# Mutating a minibinder against a DJ-1/PfpI family protein

A tyrosine at the start of a helix is the landmark of this site on a DJ-1/PfpI family protein from Erysipelotrichaceae. Acidic and nonpolar side chains follow it along the helix. The binder is a helical miniprotein of 70 residues. All structures here are computed, and every effect comes from a model's rating of the interface, with nothing measured.

Target sequence: MKKAGVALAPGFEESETLYIVDVLRRCGIVCELTGWSEWVEGAHGVVVKADRLFDENDFSDTILILPGGYDAVDFMLENEALCAHLKERNRRGQWIGAMCAAPAVLDVCGILEGRKFTAYQGYEKKIRAQGFVDDIVVEDGNLITSRGPACAMHFAFAIADRFNETGKSVKKRMLFDHTFPKEGQK

Starting binder: ELTVFEAVRIFRRRLRRSGGRDPVAALASLPPAEIARLRAFYADSDDPFMSDRSRRFYERVFAEYARRQR

This is the structural model for those sequences.
Amino acid sequence: MKKAGVALAPGFEESETLYIVDVLRRCGIVCELTGWSEWVEGAHGVVVKADRLFDENDFSDTILILPGGYDAVDFMLENEALCAHLKERNRRGQWIGAMCAAPAVLDVCGILEGRKFTAYQGYEKKIRAQGFVDDIVVEDGNLITSRGPACAMHFAFAIADRFNETGKSVKKRMLFDHTFPKEGQK
Amino acid sequence: ELTVFEAVRIFRRRLRRSGGRDPVAALASLPPAEIARLRAFYADSDDPFMSDRSRRFYERVFAEYARRQR
């Protein structure tokens, strides 16, 4: 059965993490927060319960998704078990998602080499890989990436579209296309 | 030559392996150019993503590093 895992590292960006989980679940996708402790505090103080603990040897998720957050990326950069897991996912051709600062984790793990990707503004100057593309969402085979917190719904819907065809209907119900105010409104 | 994130990875792994005991030694194990790059990265006051606890931690580490260089 297809399912999504979302990494819940200490210091995670709440907007990115929760929009991904919310959108995927609205699209009927099993989506679980996989954390390094039962309760995890985000970058802005929101405490979230993980659905399960991260297991380096569990490859049952169709996609593993890395949200951003500076502290979360610091945590993930040093995490040898996560890096080993990501390398093996990539070798198997299993899906990997990352947004905002989190593509830096993929870069240090050698996953972005020769690939097209995007990331937070300015990260193309801080990452070894040369394939940066300035788009809201960039897909390259088993890899999907996005930019900053405000891009999180675009990222989530692009992921959902790889699972099923519910995204158009869910976008309508979420008023996704009303992201820009009409002329004269505040 | 290291990217800033490769440097962060090395610093944090060395700190973790030492049980958090000597973060200045972990930092000092990097070339001076990378230490300066890390300092600039963690001191970016226009990007408040970093938690107050983490910010204070890095501030203390860089301050102590500077004291040991005198």
């Amino acid at each position: 059965m297809k399912k999504a895992g979302v990494a819940l590292a200490p210091g995670f960006e709440e907007s990115e993490t929760l929009y991904i989980v919310d959108v995927l679940r609205r699209c009927g996708i099993v989506c679980e927060l996989t954390g390094w402790s039962e309760w995890v505090e985000g970058a802005h103080g929101v405490v979230v319960k993980a659905d399960r603990l991260f297991d380096e040897n569990d490859f049952s998720d169709t996609i593993l998704i890395l949200p951003g957050g500076y502290d979360a990326v610091d945590f993930m950069l040093e995490n040898e078990a996560l890096c080993a897991h990501l390398k093996e996912r990539n070798r198997r051709g299993q899906w990997i998602g990352a947004m905002c600062a989190a593509p830096a984790v993929l870069d240090v793990c050698g996953i972005l080499e020769g690939r097209k990707f995007t990331a937070y503004q300015g990260y193309e100057k801080k990452i070894r890989a040369q394939g940066f593309v300035d788009d809201i969402v960039v897909e390259d085979g088993n890899l999907i990436t996005s930019r900053g917190p405000a891009c999180a719904m675009h990222f989530a819907f692009a992921i959902a579209d790889r699972f099923n065809e519910t995204g158009k209907s869910v976008k309508k119900r979420m008023l996704f296309d009303h992201t820009f105010p009409k002329e004269g409104q505040k | 030559e290291l990217t800033v994130f490769e440097a962060v990875r090395i610093f944090r792994r060395r700190l973790r392996r030492s049980g958090g005991r000597d973060p200045v030694a972990a930092l000092a194990s990097l070339p001076p150019a990378e230490i300066a790059r890390l300092r600039a990265f963690y001191a970016d006051s226009d990007d408040p993503f970093m938690s107050d606890r983490s910010r204070r931690f890095y501030e203390r580490v860089f301050a102590e590093y500077a004291r040991r260089q005198r």

At the outset, the binder's first helix lies along target Leu77, Glu78 and Glu80, with its N-terminal end near target Lys126 and Arg128. The loop between binder helices 3 and 4 meets the landmark, Tyr70. Each step mutates the reference, meaning the best design so far, and is compared with it.

## Arginine 16 to lysine, serine 45 to arginine, proline 48 to aspartate

Mutating arginine 16 to lysine, serine 45 to arginine and proline 48 to aspartate is predicted to stabilize the complex. In helix 1, Lys16 gives up its predecessor's salt bridge to target Glu78. The loop positions, previously without steady contacts, both engage: Arg45 lies against target Tyr70 and pairs with Asp74, while the backbone of Asp48 hydrogen-bonds to target His44. These gains plausibly outweigh the loss, though no mutation is tested alone. All three enter the reference.

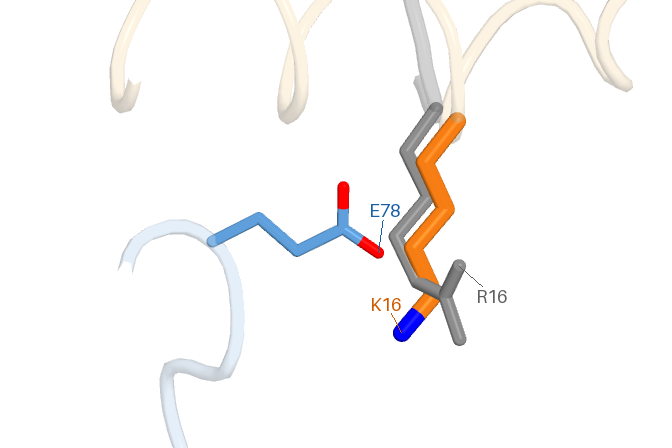
Arginine 16 to lysine beside target Glu78, with the old side chain gray, the new one orange and target residues blue. Throughout, dashed lines are the polar contacts of just the one model drawn; only those that persist from model to model count as bonds in the text.

## Valine 4 to arginine

Computed binding goes down when valine 4, in helix 1, becomes arginine. The valine rests against target Lys126, so the mutation probably trades a nonpolar contact for repulsion between positive charges. The reference keeps valine.

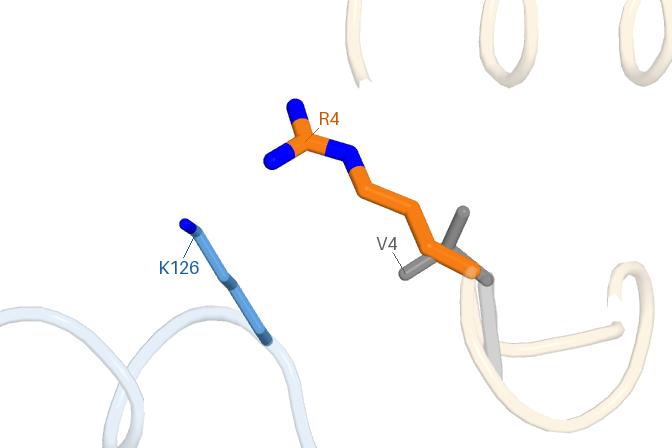
Valine 4 to arginine next to target Lys126.

## Arginine 9 to leucine, tyrosine 58 to lysine

Together, arginine 9 to leucine and tyrosine 58 to lysine are predicted to destabilize the complex severely. In helix 1, Leu9 retains contact with target Val108 but lets go of Leu77. In helix 4, Lys58 forms salt bridges to target Asp71 and Asp74, the latter only grazed by the tyrosine. Meanwhile, binder Tyr42 and Arg45 lose their bonds to Asp74, so the lysine may simply displace existing partners. Neither mutation is kept.

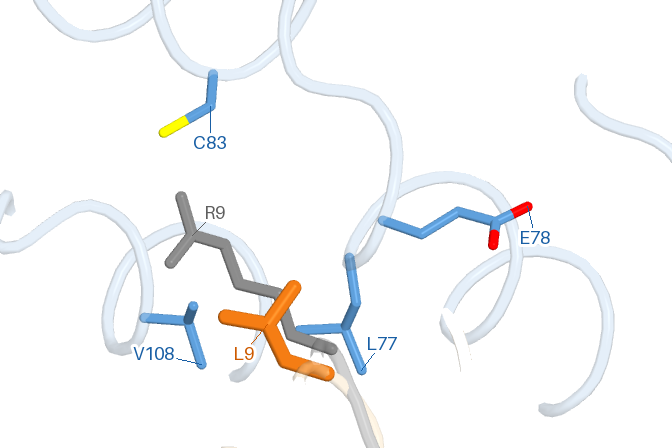
Arginine 9 to leucine among target Leu77, Glu78, Cys83 and Val108.

## Arginine 13 to leucine, phenylalanine 41 to histidine

With arginine 13 to leucine and phenylalanine 41 to histidine, computed binding goes up. Leu13, in helix 1, still lies against target Glu78 and Glu80, but without the arginine's hydrogen bond to the Glu78 backbone or salt bridge to Glu80. In helix 3, His41 largely withdraws from target Lys126. Elsewhere, binder Arg9 gains a hydrogen bond to the backbone of target Leu77, and binder Tyr42 settles against Asp74. The benefit may come from this resettling, and the pair is carried forward.

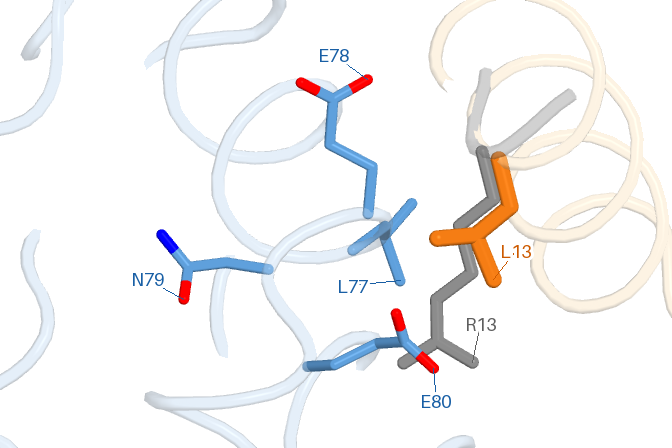
Arginine 13 to leucine with target Leu77, Glu78, Asn79 and Glu80.

## Arginine 9 to phenylalanine, arginine 12 to asparagine

Computed binding drops sharply on mutating arginine 9 to phenylalanine and arginine 12 to asparagine, both in helix 1. Phe9 touches target Leu77, Glu78 and Val108, but its ring cannot hydrogen-bond to the Leu77 backbone. The short Asn12 keeps contact with target Glu78 while losing the salt bridge to it and all contact with Asp74. Added nonpolar surface apparently fails to replace these polar links, and the reference stands.

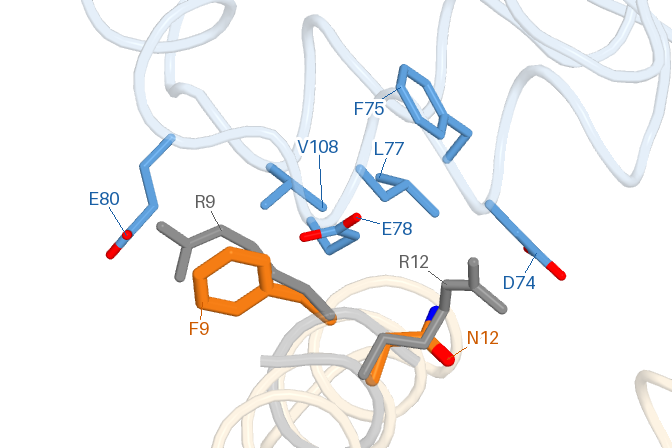
Arginine 9 to phenylalanine and arginine 12 to asparagine, near target Asp74, Leu77, Glu78 and Val108.

## Methionine 50 to arginine

Methionine 50 to arginine, in the loop, leaves computed binding about level. Arg50 preserves the contact with target Tyr70 and adds salt bridges to Asp71 and Asp74. However, binder Ser51 loses a hydrogen bond to Asp71, Tyr42 no longer presses against Asp74, and Arg45 leaves Tyr70. Gains and losses seem to cancel, and methionine stays.

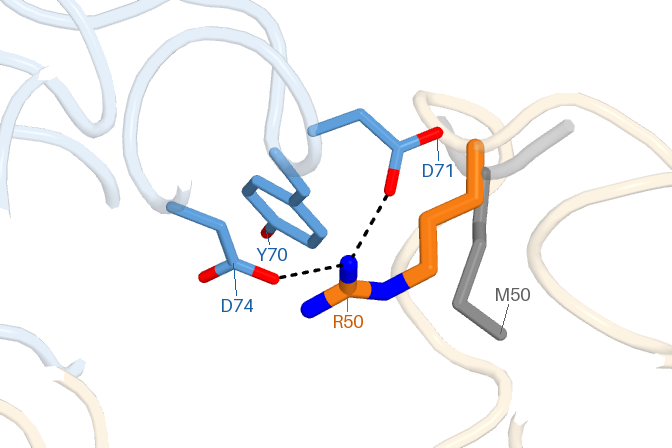
Methionine 50 to arginine beside target Tyr70, Asp71 and Asp74.

## Phenylalanine 5 to valine, arginine 12 to glutamate, arginine 45 to serine

The combination of phenylalanine 5 to valine, arginine 12 to glutamate and arginine 45 to serine is predicted to destabilize the complex greatly. The model cannot place this variant reliably, so only the old contacts offer clues. Phe5, in helix 1, fills a pocket formed by target Leu77, Ala104, Tyr123, Lys126 and Ile127, which valine would probably underfill. Glu12 would bring negative charge toward target Asp74 and Glu78, and Ser45 could not form the loop's salt bridge to Asp74. Any of these could contribute, and all are discarded.

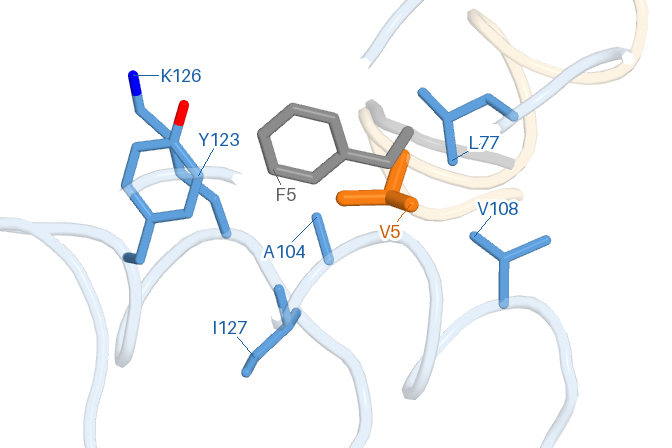
Phenylalanine 5 to valine, laid onto the earlier design's pose, among target Leu77, Ala104, Tyr123, Lys126 and Ile127.

## Arginine 9 to leucine

On its own, arginine 9 to leucine lowers computed binding. This helix 1 position loses its hold on target Leu77 and Val108, including the backbone hydrogen bond, and touches Glu78 instead. Arginine probably suits the spot because its long stem covers nonpolar surface while its tip donates a hydrogen bond. It remains in the reference.

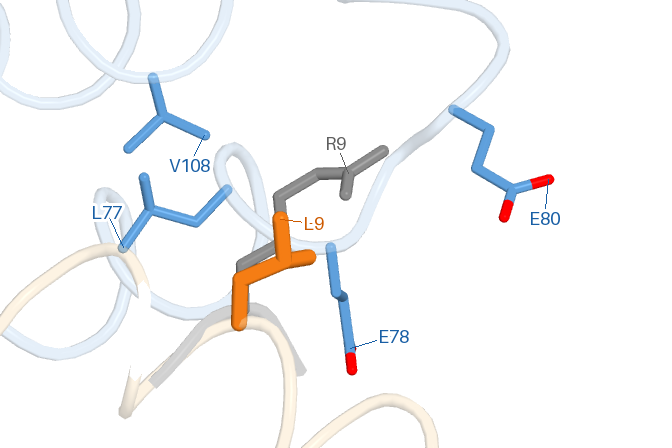
Arginine 9 to leucine with target Leu77, Glu78, Glu80 and Val108.

## Glutamate 1 to methionine, aspartate 48 to histidine, phenylalanine 49 to aspartate

Computed binding hardly moves with glutamate 1 to methionine, aspartate 48 to histidine and phenylalanine 49 to aspartate. The N-terminal residue bonds to target Arg128 through its backbone, which methionine does equally. In the loop, His48 loses the backbone hydrogen bond to target His44. Asp49 only skims target Tyr70, whereas phenylalanine contacts Tyr70, Tyr120 and Pro149 and shares a backbone hydrogen bond with Tyr70. The contacts do not explain why these losses cost so little. The reference is unchanged.

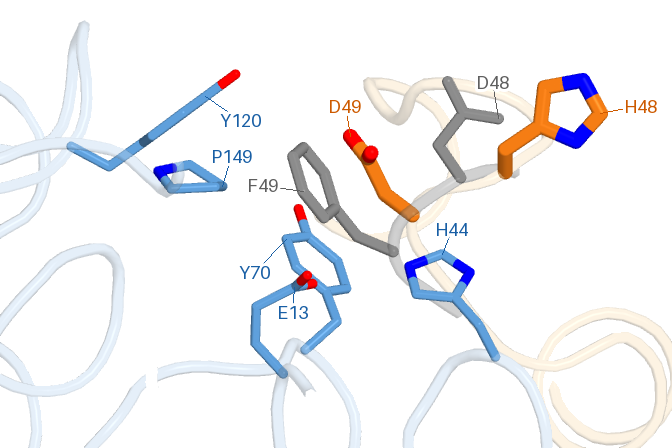
Phenylalanine 49 to aspartate and aspartate 48 to histidine, near target His44, Tyr70, Tyr120 and Pro149.

## Threonine 3 to aspartate, valine 8 to asparagine, tyrosine 58 to asparagine

Mutating threonine 3 to aspartate, valine 8 to asparagine and tyrosine 58 to asparagine sends computed binding steeply down. Just before helix 1, Asp3 exchanges packing against target Ile127 and Arg128 for a salt bridge to Arg128, close to the like charge of target Asp107. Binder Glu1 and Glu6 lose their own bonds to Arg128. In the helix, Asn8 swaps contact with target Leu77 for a hydrogen bond to Asp74, while Asn58 in helix 4 loses the tyrosine's bond to Asp74. Lost packing and crowded negative charge are plausible causes, and the set is dropped.

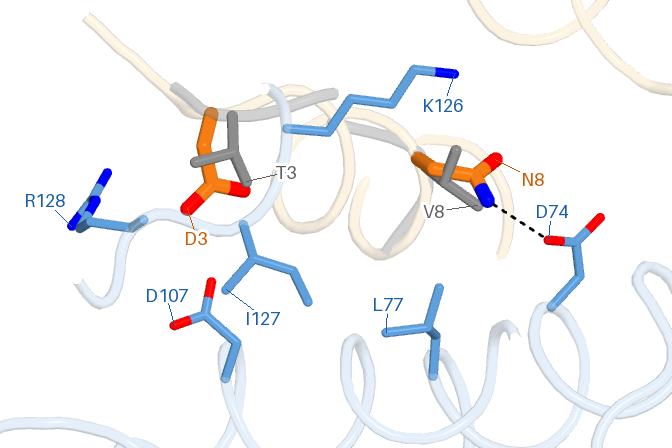
Threonine 3 to aspartate and valine 8 to asparagine, with target Asp74, Leu77, Asp107, Ile127 and Arg128.

## Phenylalanine 5 to methionine, arginine 45 to tyrosine

Phenylalanine 5 to methionine with arginine 45 to tyrosine is predicted to leave the complex about as stable as before. Met5 loses target Leu77 but occupies the rest of the pocket and adds a backbone hydrogen bond with Lys126. In the loop, Tyr45 stays against target Tyr70 without the salt bridge to Asp74. The pocket appears to accept a flexible hydrophobic side chain, at least in this pairing. Neither mutation is adopted.

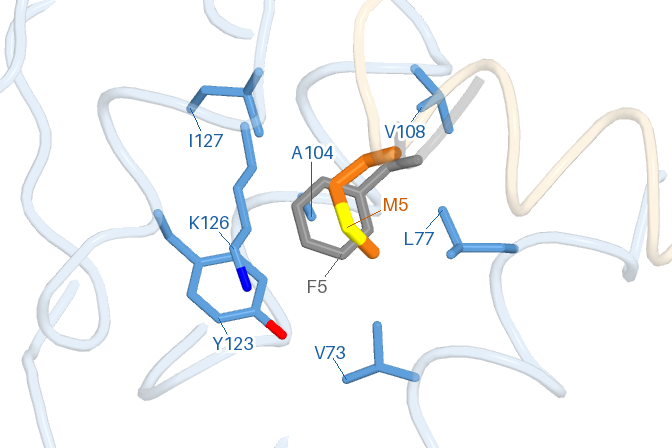
Phenylalanine 5 to methionine among target Leu77, Ala104, Tyr123, Lys126 and Ile127.

## Arginine 12 to glutamine

Arginine 12 to glutamine is predicted to stabilize the complex. Gln12 still lies against target Asp74 and Glu78, and hydrogen-bonds to Asp74 itself where arginine reached the backbone. Its salt bridge to Glu78 is gone, but binder Lys16, one helical turn along, takes over that role. Binder Asp44 also pairs with target Lys126. Glutamine may be just long enough to hold Asp74 while leaving Glu78 to the lysine. This variant becomes the reference.

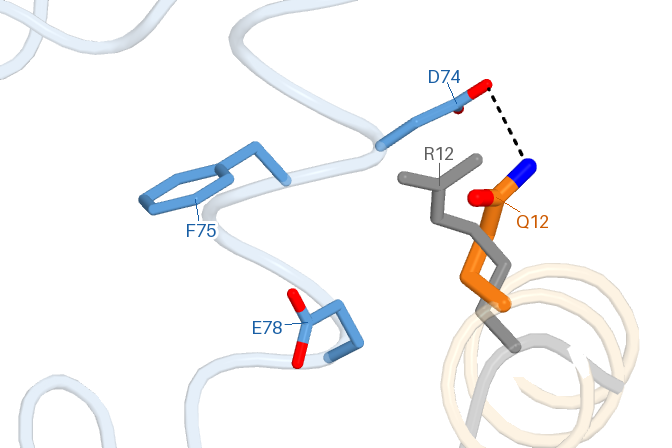
Arginine 12 to glutamine beside target Asp74, Phe75 and Glu78.

## Glutamine 12 to tyrosine, leucine 13 to histidine

A large fall in computed binding follows glutamine 12 to tyrosine and leucine 13 to histidine. Tyr12 covers target Asp74 and Glu78 without the hydrogen bond to Asp74. His13 hydrogen-bonds to target Glu80 but gives up leucine's packing against Glu78 and Glu80. Binder Arg9 also loses its bond to the backbone of target Leu77, suggesting that the rings unseat this stretch of helix 1. The reference holds.

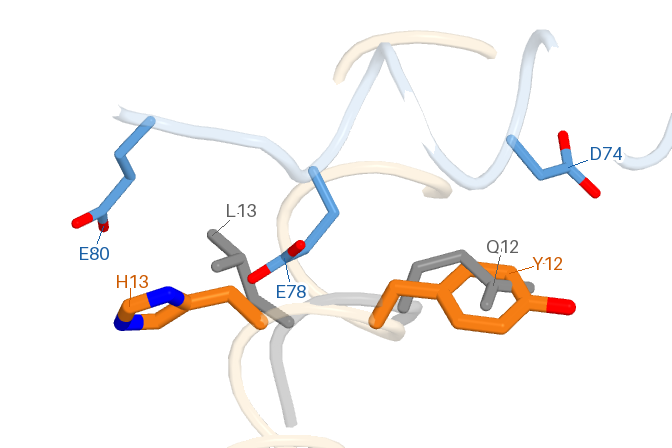
Glutamine 12 to tyrosine and leucine 13 to histidine, facing target Asp74, Glu78 and Glu80.

## Arginine 9 to glutamate, histidine 41 to valine, aspartate 47 to threonine

Arginine 9 to glutamate, histidine 41 to valine and aspartate 47 to threonine are together predicted to destabilize the complex strongly. Glu9 touches target Leu77 and Val108 but cannot donate the backbone hydrogen bond, and it puts negative charge near an acidic helix. Position 41 in helix 3 and position 47 in the loop make only marginal contact to begin with and gain none. That makes Glu9 the likeliest cause, although it is not isolated. None is retained.

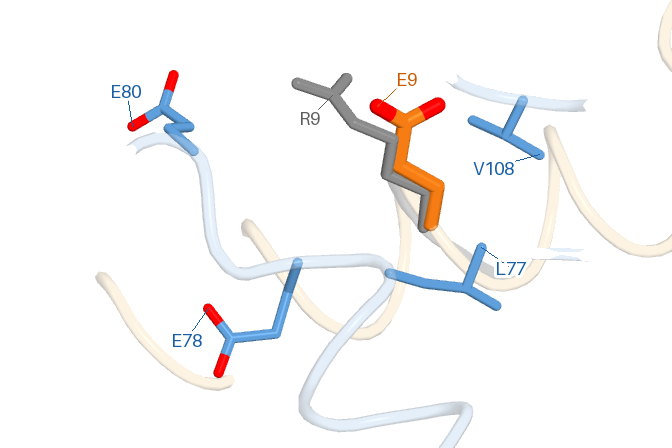
Arginine 9 to glutamate with target Leu77, Glu78, Glu80 and Val108.

## Valine 4 to alanine

Trimming valine 4 to alanine brings computed binding down. Ala4 scarcely reaches target Lys126, and the neighboring binder Phe5 loses contact with target Leu77. Taken with the arginine result, this suggests that the start of helix 1 needs some uncharged bulk against the lysine's stem. Valine is kept.

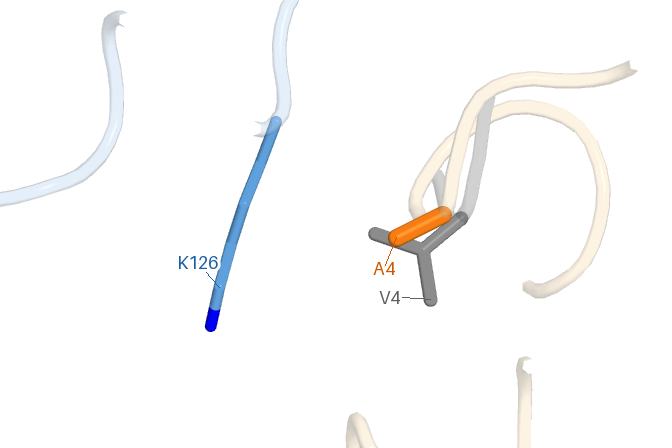
Valine 4 to alanine next to target Lys126.

## The final design and what the target wants

The best design is the reference established by arginine 12 to glutamine. It carries Gln12, Leu13, Lys16, His41, Arg45 and Asp48. Its interface is confidently modelled, and its computed binding is far above that of the starting design.

Final binder: ELTVFEAVRIFQLRLKRSGGRDPVAALASLPPAEIARLRAHYADRDDDFMSDRSRRFYERVFAEYARRQR

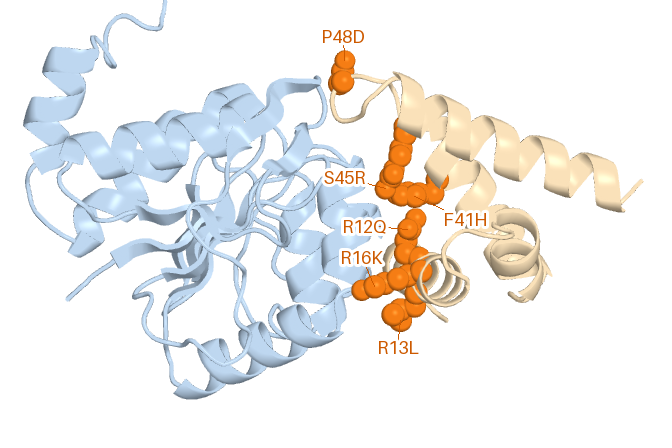
The final complex, with the target pale blue, the binder pale orange and the side chains that differ from the start as orange spheres.

The predictions favor a first helix with nonpolar anchors. Binder position 5 takes a large hydrophobic side chain, phenylalanine or possibly methionine, in the pocket bounded by target Ala104, Tyr123, Lys126 and Ile127. Valine suits position 4 against target Lys126, and Val8 rests on target Leu77. Position 9 favors arginine, able both to cover Leu77 and to bond to its backbone.

Along the target's acidic helix, placement appears to matter more than total positive charge. The favored arrangement has binder Gln12 at Asp74, Leu13 across Glu78 and Glu80, and Lys16 and Arg17 supplying the salt bridges to those glutamates. The binder's loop covers target Tyr70 with Arg45, Phe49 and Met50, but tolerates more substitution.

The predictions argue against a positive or very small side chain at position 4 and against losing the hydrogen-bond donor at position 9. With less certainty, since these mutations come in groups, they also disfavor acidic residues at positions 3, 9 and 12, a small residue at 5, and rings at 12 and 13. Extra positive charges aimed at target Asp71 and Asp74 bring no predicted gain when other binder residues already engage them.